# Reading a nanobody interface on an ABM domain-containing protein

The target is an ABM domain-containing protein from Actinomycetes, and the binder is a nanobody.

Target sequence: MILIVVKFNVLPQFQDSWPSITRAFTADTRNEEGNLWFEWSRSIDRDDEYVLVEAFRDTHAGETHVASDHFRQGLESIRPTLAETPLIIHTEVASSQWSHMAELAVNHEPTH
Starting nanobody: EVQLVESGGGLVQAGGSLRLSCVASGITKLSGFTAWYRQPPGNERDWVATIISDDPFYADSVKGRFTVSRDNAKNTLYLQMNSLEPEDTATYYCWDFWKFIWGQGTLVTVSS

Computed backbone of the complex, before any changes:
Amino acid sequence: MILIVVKFNVLPQFQDSWPSITRAFTADTRNEEGNLWFEWSRSIDRDDEYVLVEAFRDTHAGETHVASDHFRQGLESIRPTLAETPLIIHTEVASSQWSHMAELAVNHEPTH
Amino acid sequence: EVQLVESGGGLVQAGGSLRLSCVASGITKLSGFTAWYRQPPGNERDWVATIISDDPFYADSVKGRFTVSRDNAKNTLYLQMNSLEPEDTATYYCWDFWKFIWGQGTLVTVSS
Repeated sequence: MILIVVKFNVLPQFQDSWPSITRAFTADTRNEEGNLWFEWSRSIDRDDEYVLVEAFRDTHAGETHVASDHFRQGLESIRPTLAETPLIIHTEVASSQWSHMAELAVNHEPTH
Repeated sequence: EVQLVESGGGLVQAGGSLRLSCVASGITKLSGFTAWYRQPPGNERDWVATIISDDPFYADSVKGRFTVSRDNAKNTLYLQMNSLEPEDTATYYCWDFWKFIWGQGTLVTVSS
């Protein structure tokens, strides 16, 4: 599995519309057979910063993603909204499985 | 076992041109996501240019002077460097994003 994290710093006029701006790109990427995750979050420390966490099954899945029309169109939609060049980091991870964080186990009992 | 090998570095006068090449060893193909970085003497490695599929991207400091390209038939990544300046003096590295492979670098020295 290839795990990728990207930080986007967005111009003020586009910050609140980010979900709309990226909606088609997000939907089309999630439809790729080899895309495992494609998840947006907004930083609680910086109002201008969105973080993308994405995962692809393998190198072939990653190649398919960057060769796609929706990747190119997504970059074209995003480029004019950015305050600065995005930062990216990635790594290969042996497992694609999420596990439960036992230290924060949640057990809700019925109120009655 | 798989390595990226840069070539084409050397000493050049300011205003001159060089073309760097990067090939993958063995039967391995370069991925559709490859880049050039450079490390000036005594400094950190800086991004220069990236090519994703057929779409090139450039750092502001090299835009208009450098051209990144890939010849898939020759399995070779190129960096055409024009209007070279002394500030371009560095060891230039190629990088394959999906394969997590760096080259060993080729030295470019630009004299005034």

Structures and effects alike are computed, not measured: each effect comes from comparing how a structure prediction model scores the interfaces.

## CDR2 beside Val66 and Ala67

The first mutant carries S53P in CDR2 of the binder. Ser53 hydrogen-bonds through its side chain to the backbone of target Val66. The mutant ranks better than the starting design and becomes the incumbent. Pro53 gives up that hydrogen bond and rests against target Ala67 instead. A plausible reason is that a compact, nonpolar side chain suits this small, nonpolar neighbor.

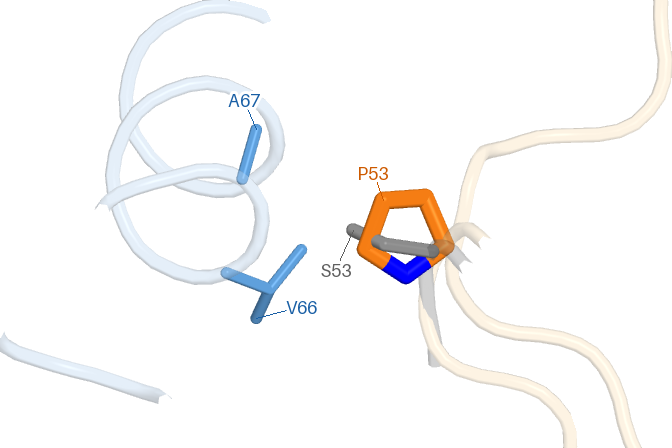
S53P in close-up, with the old side chain in gray, the new one in orange and target residues Val66 and Ala67 in blue. Dashes in these pictures mark polar contacts in a single prediction; the description keeps to bonds found in a majority of the models.

## CDR1 and Trp98 around Glu63 and Val66

The next mutant combines F33Y in CDR1 with W98L in CDR3. Binder Phe33 makes only slight contact with target Val66, whereas Trp98 is buried among Ile2, Ile4, Phe56, Thr59, Gly62, Glu63 and Val66 of the target. Predicted affinity falls steeply, and the incumbent stays. The model does not settle on a placement for either new side chain, so no new contacts can be read. Leucine is nonpolar but smaller than tryptophan and not aromatic, which may matter here, though the pair leaves the blame unassigned.

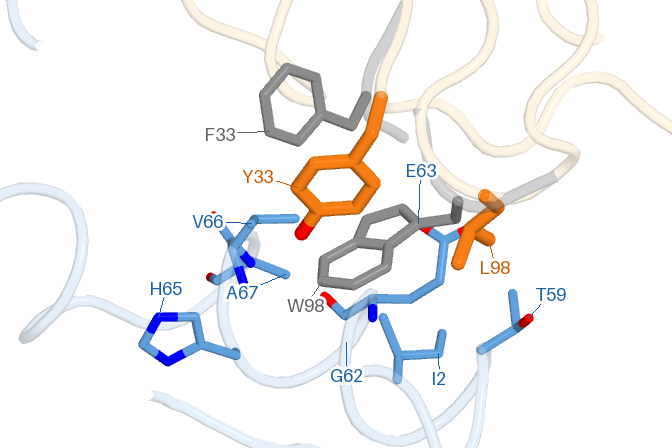
F33Y/W98L laid onto the earlier design's pose, near target residues including Ile2, Glu63 and Val66.

G32P comes next, alone, in CDR1. Binder Gly32 makes a backbone hydrogen bond to target Glu63. This mutant is far inferior by the score, so the incumbent is kept. Pro32 loses the hydrogen bond but packs against target Glu63 and Val66; binder Phe33 and Phe57 also gain packing, on Val66 and Arg79, while Pro53 loses its contact with Ala67. With gains on several sides, the contacts do not account for so large a drop.

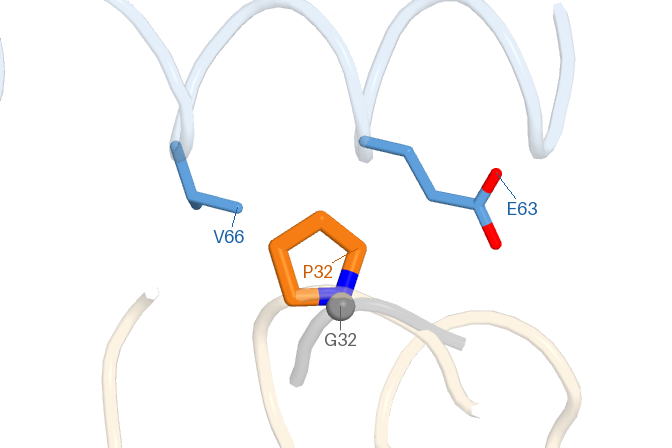
G32P in close-up, with target residues Glu63 and Val66.

S31G/F33L changes two CDR1 residues that sit lightly on the target, Ser31 near Glu63 and Phe33 near Val66. The mutant ranks better and becomes the new incumbent. Gly31 and Leu33 still touch only lightly, Leu33 now reaching both Glu63 and Val66. Elsewhere in the binder, Trp98 gains a backbone hydrogen bond to target Thr59 and Lys99 packs on that same residue, but Asp96 comes close to Glu63, a pairing of like charges. Those CDR3 gains may explain the improvement; which mutation brings them is unresolved.

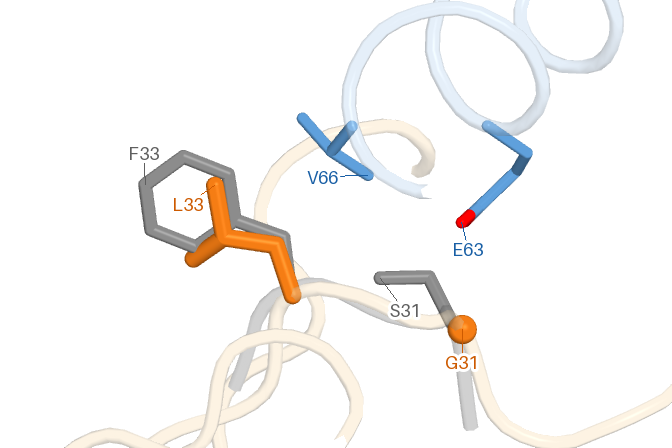
S31G/F33L in close-up, with target residues Glu63 and Val66.

## CDR3 along the strands, from Ile4 to Glu92

F97H alters the middle of CDR3. Binder Phe97 packs on target Ile4, Ile88 and His90, and its backbone hydrogen-bonds to His90. The mutant ranks worse, leaving the incumbent in place. His97 keeps the backbone bond and adds a side-chain hydrogen bond to His90, yet loses both isoleucines. Histidine is more polar than phenylalanine, so it is probably a poorer partner for that nonpolar pair.

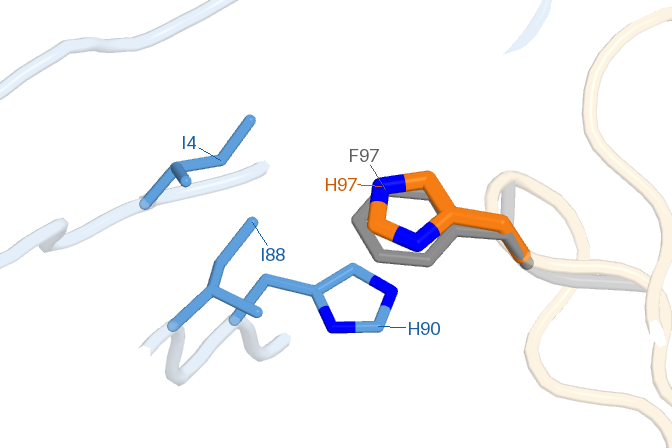
F97H in close-up, with target residues Ile4, Ile88 and His90.

P53R/F100Y pairs a CDR2 mutation with one at the end of CDR3. Binder Pro53 grazes target Val66 and Ala67; Phe100 packs on Ile2, His90, Thr91 and Glu92. By the score this mutant is much inferior, and the incumbent holds. Neither new residue is placed reliably. Arginine brings charge to a nonpolar spot and tyrosine adds a polar hydroxyl; either could contribute, and the pair does not separate them.

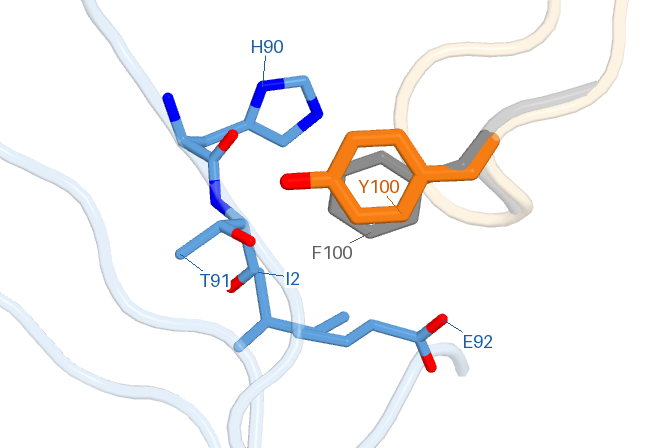
F100Y laid onto the earlier design's pose, with target residues Ile2, His90, Thr91 and Glu92.

## Glu63 between CDR1 and CDR3

In G31S/W98F, the binder's Gly31 only brushes target Glu63, while Trp98 packs on Ile2, Ile4, Phe56, Gly62, Glu63 and Val66 and makes its backbone hydrogen bond to Thr59. The mutant ranks worse and is not carried forward. Ser31 now packs on Glu63, and Phe98 keeps the backbone bond and much of the packing but loses Ile4 and Phe56. Binder Gly32 also loses its hydrogen bond to Glu63, while the unfavorable approach of Asp96 disappears. These mixed changes do not show which mutation is responsible.

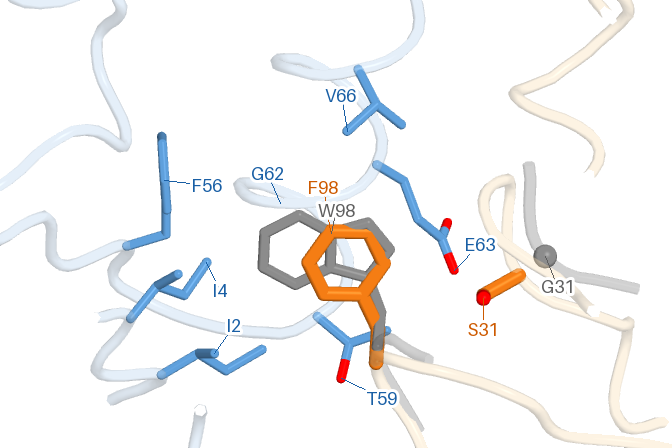
G31S/W98F in close-up, with target residues including Ile4, Phe56, Thr59 and Glu63.

G31N/G32F replaces both CDR1 glycines: Gly31, lightly touching target Glu63, and Gly32, hydrogen-bonded to it through the backbone. Predicted affinity decreases, and the incumbent remains. Asn31 finds no lasting contact with the target. Phe32 packs on Val66 and Ala67, but the hydrogen bond is gone. The added nonpolar packing evidently does not compensate for the rest of the change, and the contacts do not say why.

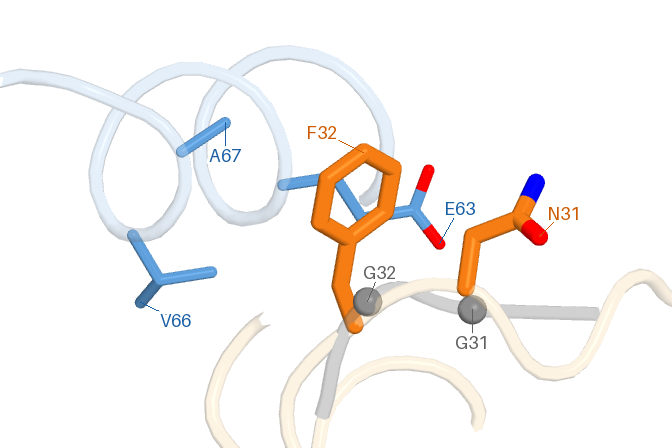
G31N/G32F in close-up, with target residues Glu63, Val66 and Ala67.

## CDR2 Asp55 and the CDR3 aromatics

D55Q/F97G touches two loops. Binder Asp55, in CDR2, lies lightly against the oppositely charged Arg72 of the target; Phe97 packs on Ile4, Ile88 and His90 and holds its backbone hydrogen bond to His90. The mutant ranks far worse, so the incumbent stands. No dependable placement emerges for Gln55 or Gly97. Glycine removes the entire aromatic side chain facing the isoleucines, a likely cost, although the loss of charge at position 55 is not ruled out.

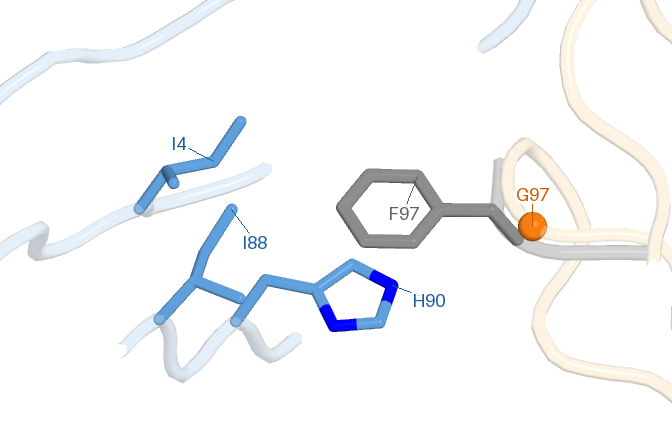
F97G laid onto the earlier design's pose, with target residues Ile4, Ile88 and His90.

P53Y/W98R returns to CDR2 and CDR3 together. Binder Pro53 skims target Val66 and Ala67, and Trp98 fills its largely nonpolar surroundings while hydrogen-bonding through its backbone to Thr59. Predicted affinity drops sharply, and the incumbent is retained. Neither Tyr53 nor Arg98 is modelled with confidence. A charged arginine is an unlikely match for Ile2, Ile4, Phe56 and Val66, but the mutant does not isolate its effect from that of Tyr53.

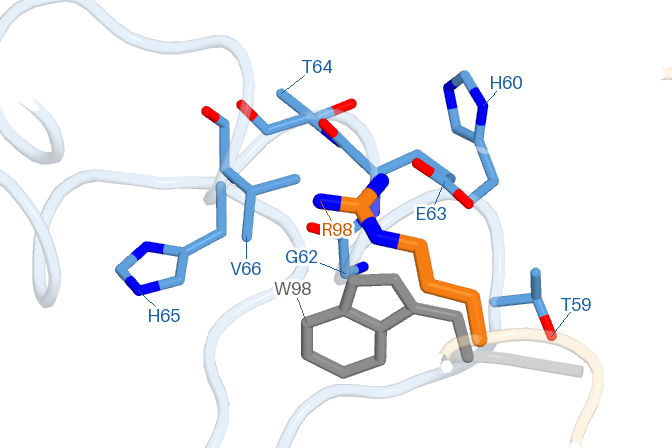
W98R laid onto the earlier design's pose, near target residues including Thr59, Glu63 and Val66.

W98Y tests the same tryptophan alone, with the same packing and backbone hydrogen bond at stake. The mutant is far inferior by the score, and the incumbent does not change. Tyr98 keeps the bond to target Thr59 and packs on Ile2, Ile4, Thr59, Gly62 and Val66, but loses Phe56 and Glu63. Since the ring remains aromatic, its polar hydroxyl in nonpolar surroundings is a reasonable suspect.

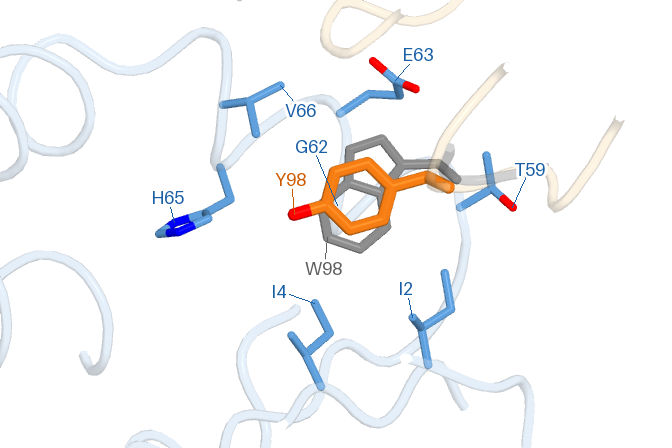
W98Y in close-up, with target residues including Ile2, Ile4, Gly62 and Val66.

G31D/D96N concerns charge near target Glu63. Binder Gly31, in CDR1, touches Glu63 lightly; Asp96, in CDR3, sits near it with the same negative charge. This mutant ranks worse, and the incumbent stays. Asn96 no longer makes steady contact with the target, but Asp31 now brings its own negative charge close to Glu63, and binder Gly32 loses its backbone hydrogen bond there. The pair thus moves the repulsion instead of removing it, which may be why it gains nothing.

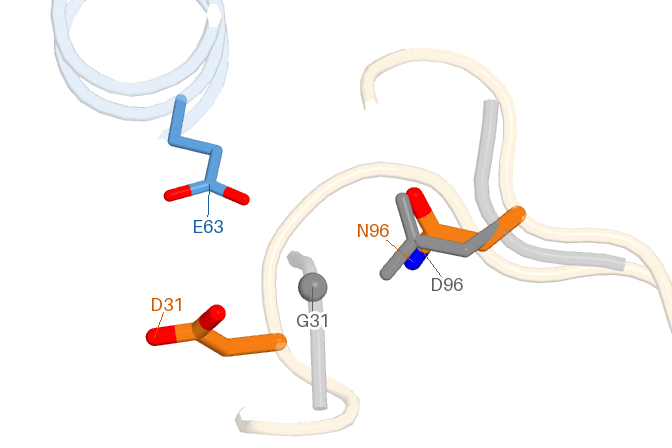
G31D/D96N in close-up, with target residue Glu63.

D55G/F97L again joins CDR2 to CDR3. Asp55 of the binder lies lightly against target Arg72, and Phe97 has its packing on Ile4, Ile88 and His90 plus the backbone hydrogen bond to His90. The mutant ranks far below the incumbent, which is kept. Neither replacement settles into a trustworthy position. Leucine is nonpolar but lacks an aromatic ring, so greasiness alone may not be enough at position 97; the simultaneous loss of Asp55 keeps this tentative.

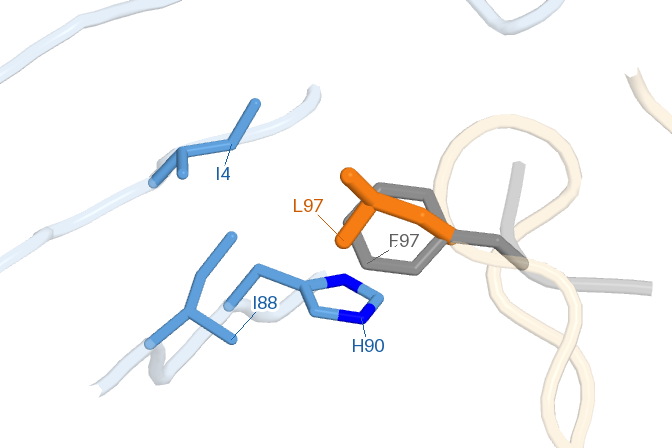
F97L in close-up, with target residues Ile4, Ile88 and His90.

## Position 32 against Glu63 and Val66

G32P appears again, now with Gly31 and Leu33 as its neighbors in the binder. Gly32 still makes its backbone hydrogen bond to target Glu63. This time the mutant ranks better and becomes the incumbent. Pro32 trades the bond for packing on Glu63 and Val66, and Leu33 now packs on Val66 too, while Lys99 loses its packing on Thr59. Proline makes these same contacts in the earlier, much poorer mutant, so they cannot be the whole reason; the surrounding loop seems to decide whether it is tolerated.

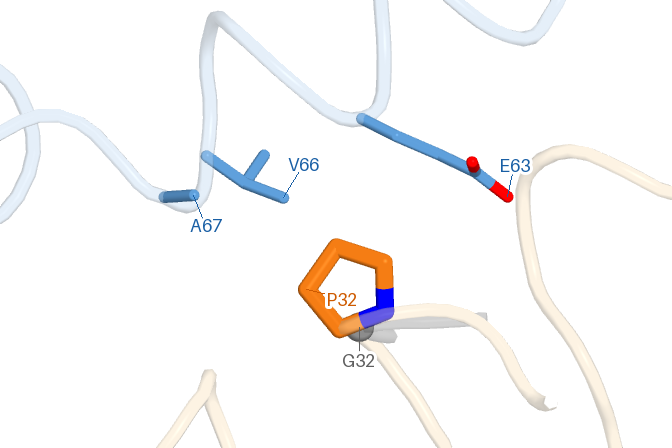
G32P in close-up, with target residues Glu63, Val66 and Ala67.

## CDR3 from Trp98 to Phe100, and the CDR2 rim

W98F is tried alone. In the incumbent, Trp98 packs on target Ile2, Ile4, Phe56, Gly62, Glu63 and Val66, with a backbone hydrogen bond to Thr59 and a side-chain hydrogen bond to the backbone of Gly62. The score hardly distinguishes the two designs, and the incumbent is kept. Phe98 loses Phe56 and the bond to Gly62 but retains the other contacts. A nonpolar aromatic ring therefore appears sufficient here.

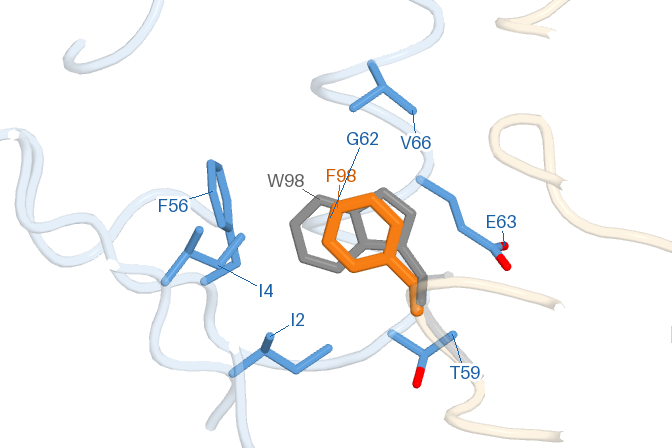
W98F in close-up, with target residues including Ile2, Phe56, Gly62 and Val66.

F100I changes the end of CDR3, where binder Phe100 packs on target Ile2, His90, Thr91 and Glu92. Predicted affinity falls heavily, leaving the incumbent untouched. Ile100 still packs on His90, Thr91 and Glu92 but no longer on Ile2. Isoleucine is nonpolar too, so the missing aromatic ring is the likelier problem.

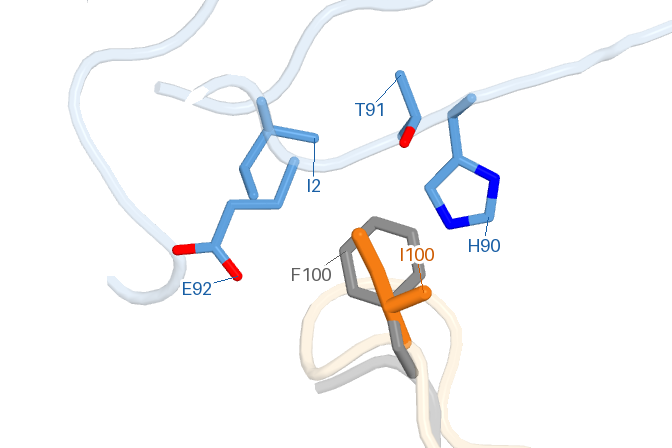
F100I in close-up, with target residues Ile2, His90, Thr91 and Glu92.

K99G/F100Q removes two CDR3 side chains: Lys99, which forms a salt bridge with target Glu63, and Phe100, with its packing on Ile2, His90, Thr91 and Glu92. The mutant is far inferior by the score and is set aside. Neither new residue has a reliable modelled position. Losing the opposite charge and replacing an aromatic ring with a polar chain are both plausible costs, but their shares are unknown.

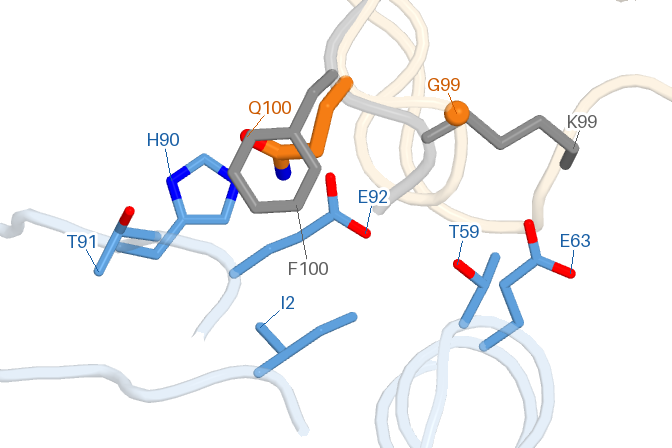
K99G/F100Q laid onto the earlier design's pose, with target residues including Ile2, Glu63 and His90.

P53S/F57Y lies in CDR2. Binder Pro53 packs on target Ala67, and Phe57 lightly touches Arg79. The mutant ranks level with the incumbent, which stays. Ser53 skims Val66 and Ala67, and Tyr57 touches Arg79 much as before. Contacts this light probably leave little to gain or lose, although opposing effects could cancel.

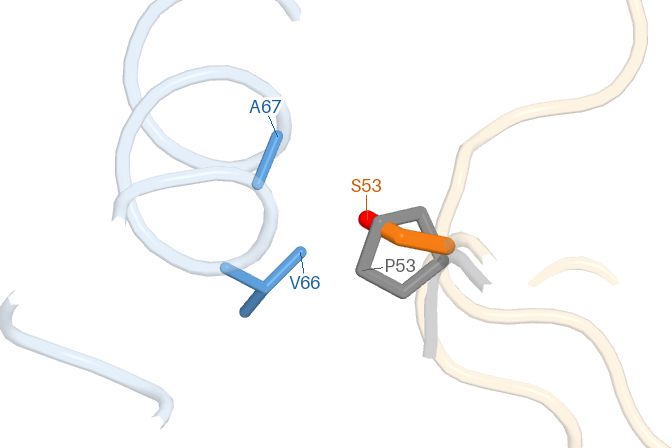
P53S in close-up, with target residues Val66 and Ala67.

W98N puts a small, polar residue where binder Trp98 packs among target Ile2, Ile4, Phe56, Gly62, Glu63 and Val66 and hydrogen-bonds to Thr59 and Gly62. Predicted affinity plunges, and the incumbent remains. Asn98 has no dependable placement. Asparagine offers neither an aromatic ring nor much nonpolar surface, a likely reason for the loss.

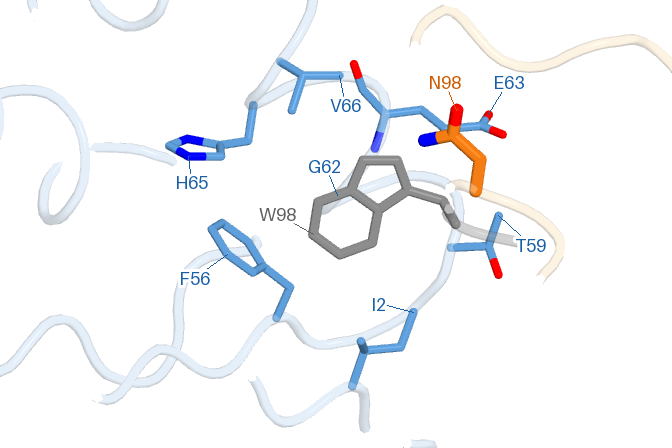
W98N laid onto the earlier design's pose, near target residues including Ile2, Phe56, Gly62 and Val66.

## The complete interface

The best design overall is the incumbent carrying S31G, G32P, F33L and S53P. It ranks far better than the starting nanobody, with moderate confidence in its predicted interface.

Best design: EVQLVESGGGLVQAGGSLRLSCVASGITKLGPLTAWYRQPPGNERDWVATIIPDDPFYADSVKGRFTVSRDNAKNTLYLQMNSLEPEDTATYYCWDFWKFIWGQGTLVTVSS

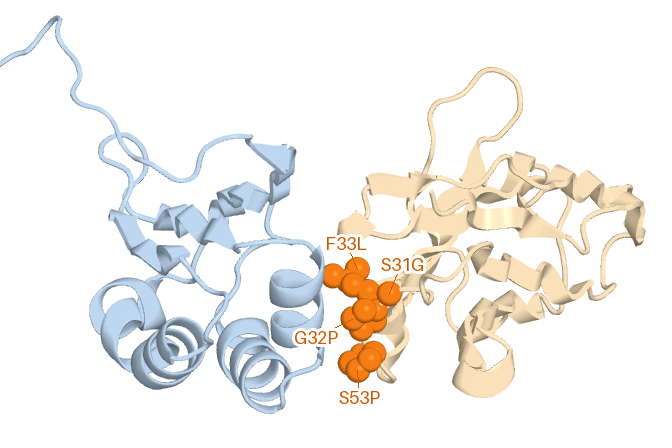
The whole final complex, with the target in pale blue, the binder in pale orange and the side chains that differ from the start as orange spheres.

## What this target wants from a binder

The predictions favor a CDR3 built on aromatic residues. Position 98 needs a nonpolar aromatic ring among target Ile2, Ile4, Gly62 and Val66: tryptophan and phenylalanine score alike in the best design, while tyrosine and asparagine alone are far worse. Phenylalanine is the best choice tried at position 97, against Ile88 and His90, and at position 100, against Ile2 and His90 to Glu92. Histidine at 97 and isoleucine at 100 each lose ground alone.

Around target Glu63, the predictions favor keeping Lys99 for its opposite charge, though its value is never isolated. Adding negative charge nearby looks unwise, and Asp96 remains a possible weak point.

CDR1 works best as a set. Gly31 and Leu33 arrive together, and Pro32 helps only in their company, so a mutation rejected in one loop context can merit another try after its neighbors change. In CDR2, a small residue at position 53 suits Ala67. Proline improves on serine at first, but the later return to serine, made alongside F57Y, costs nothing visible. Larger residues there, and changes to Asp55, appear only in poor pairs, so their own effects remain open.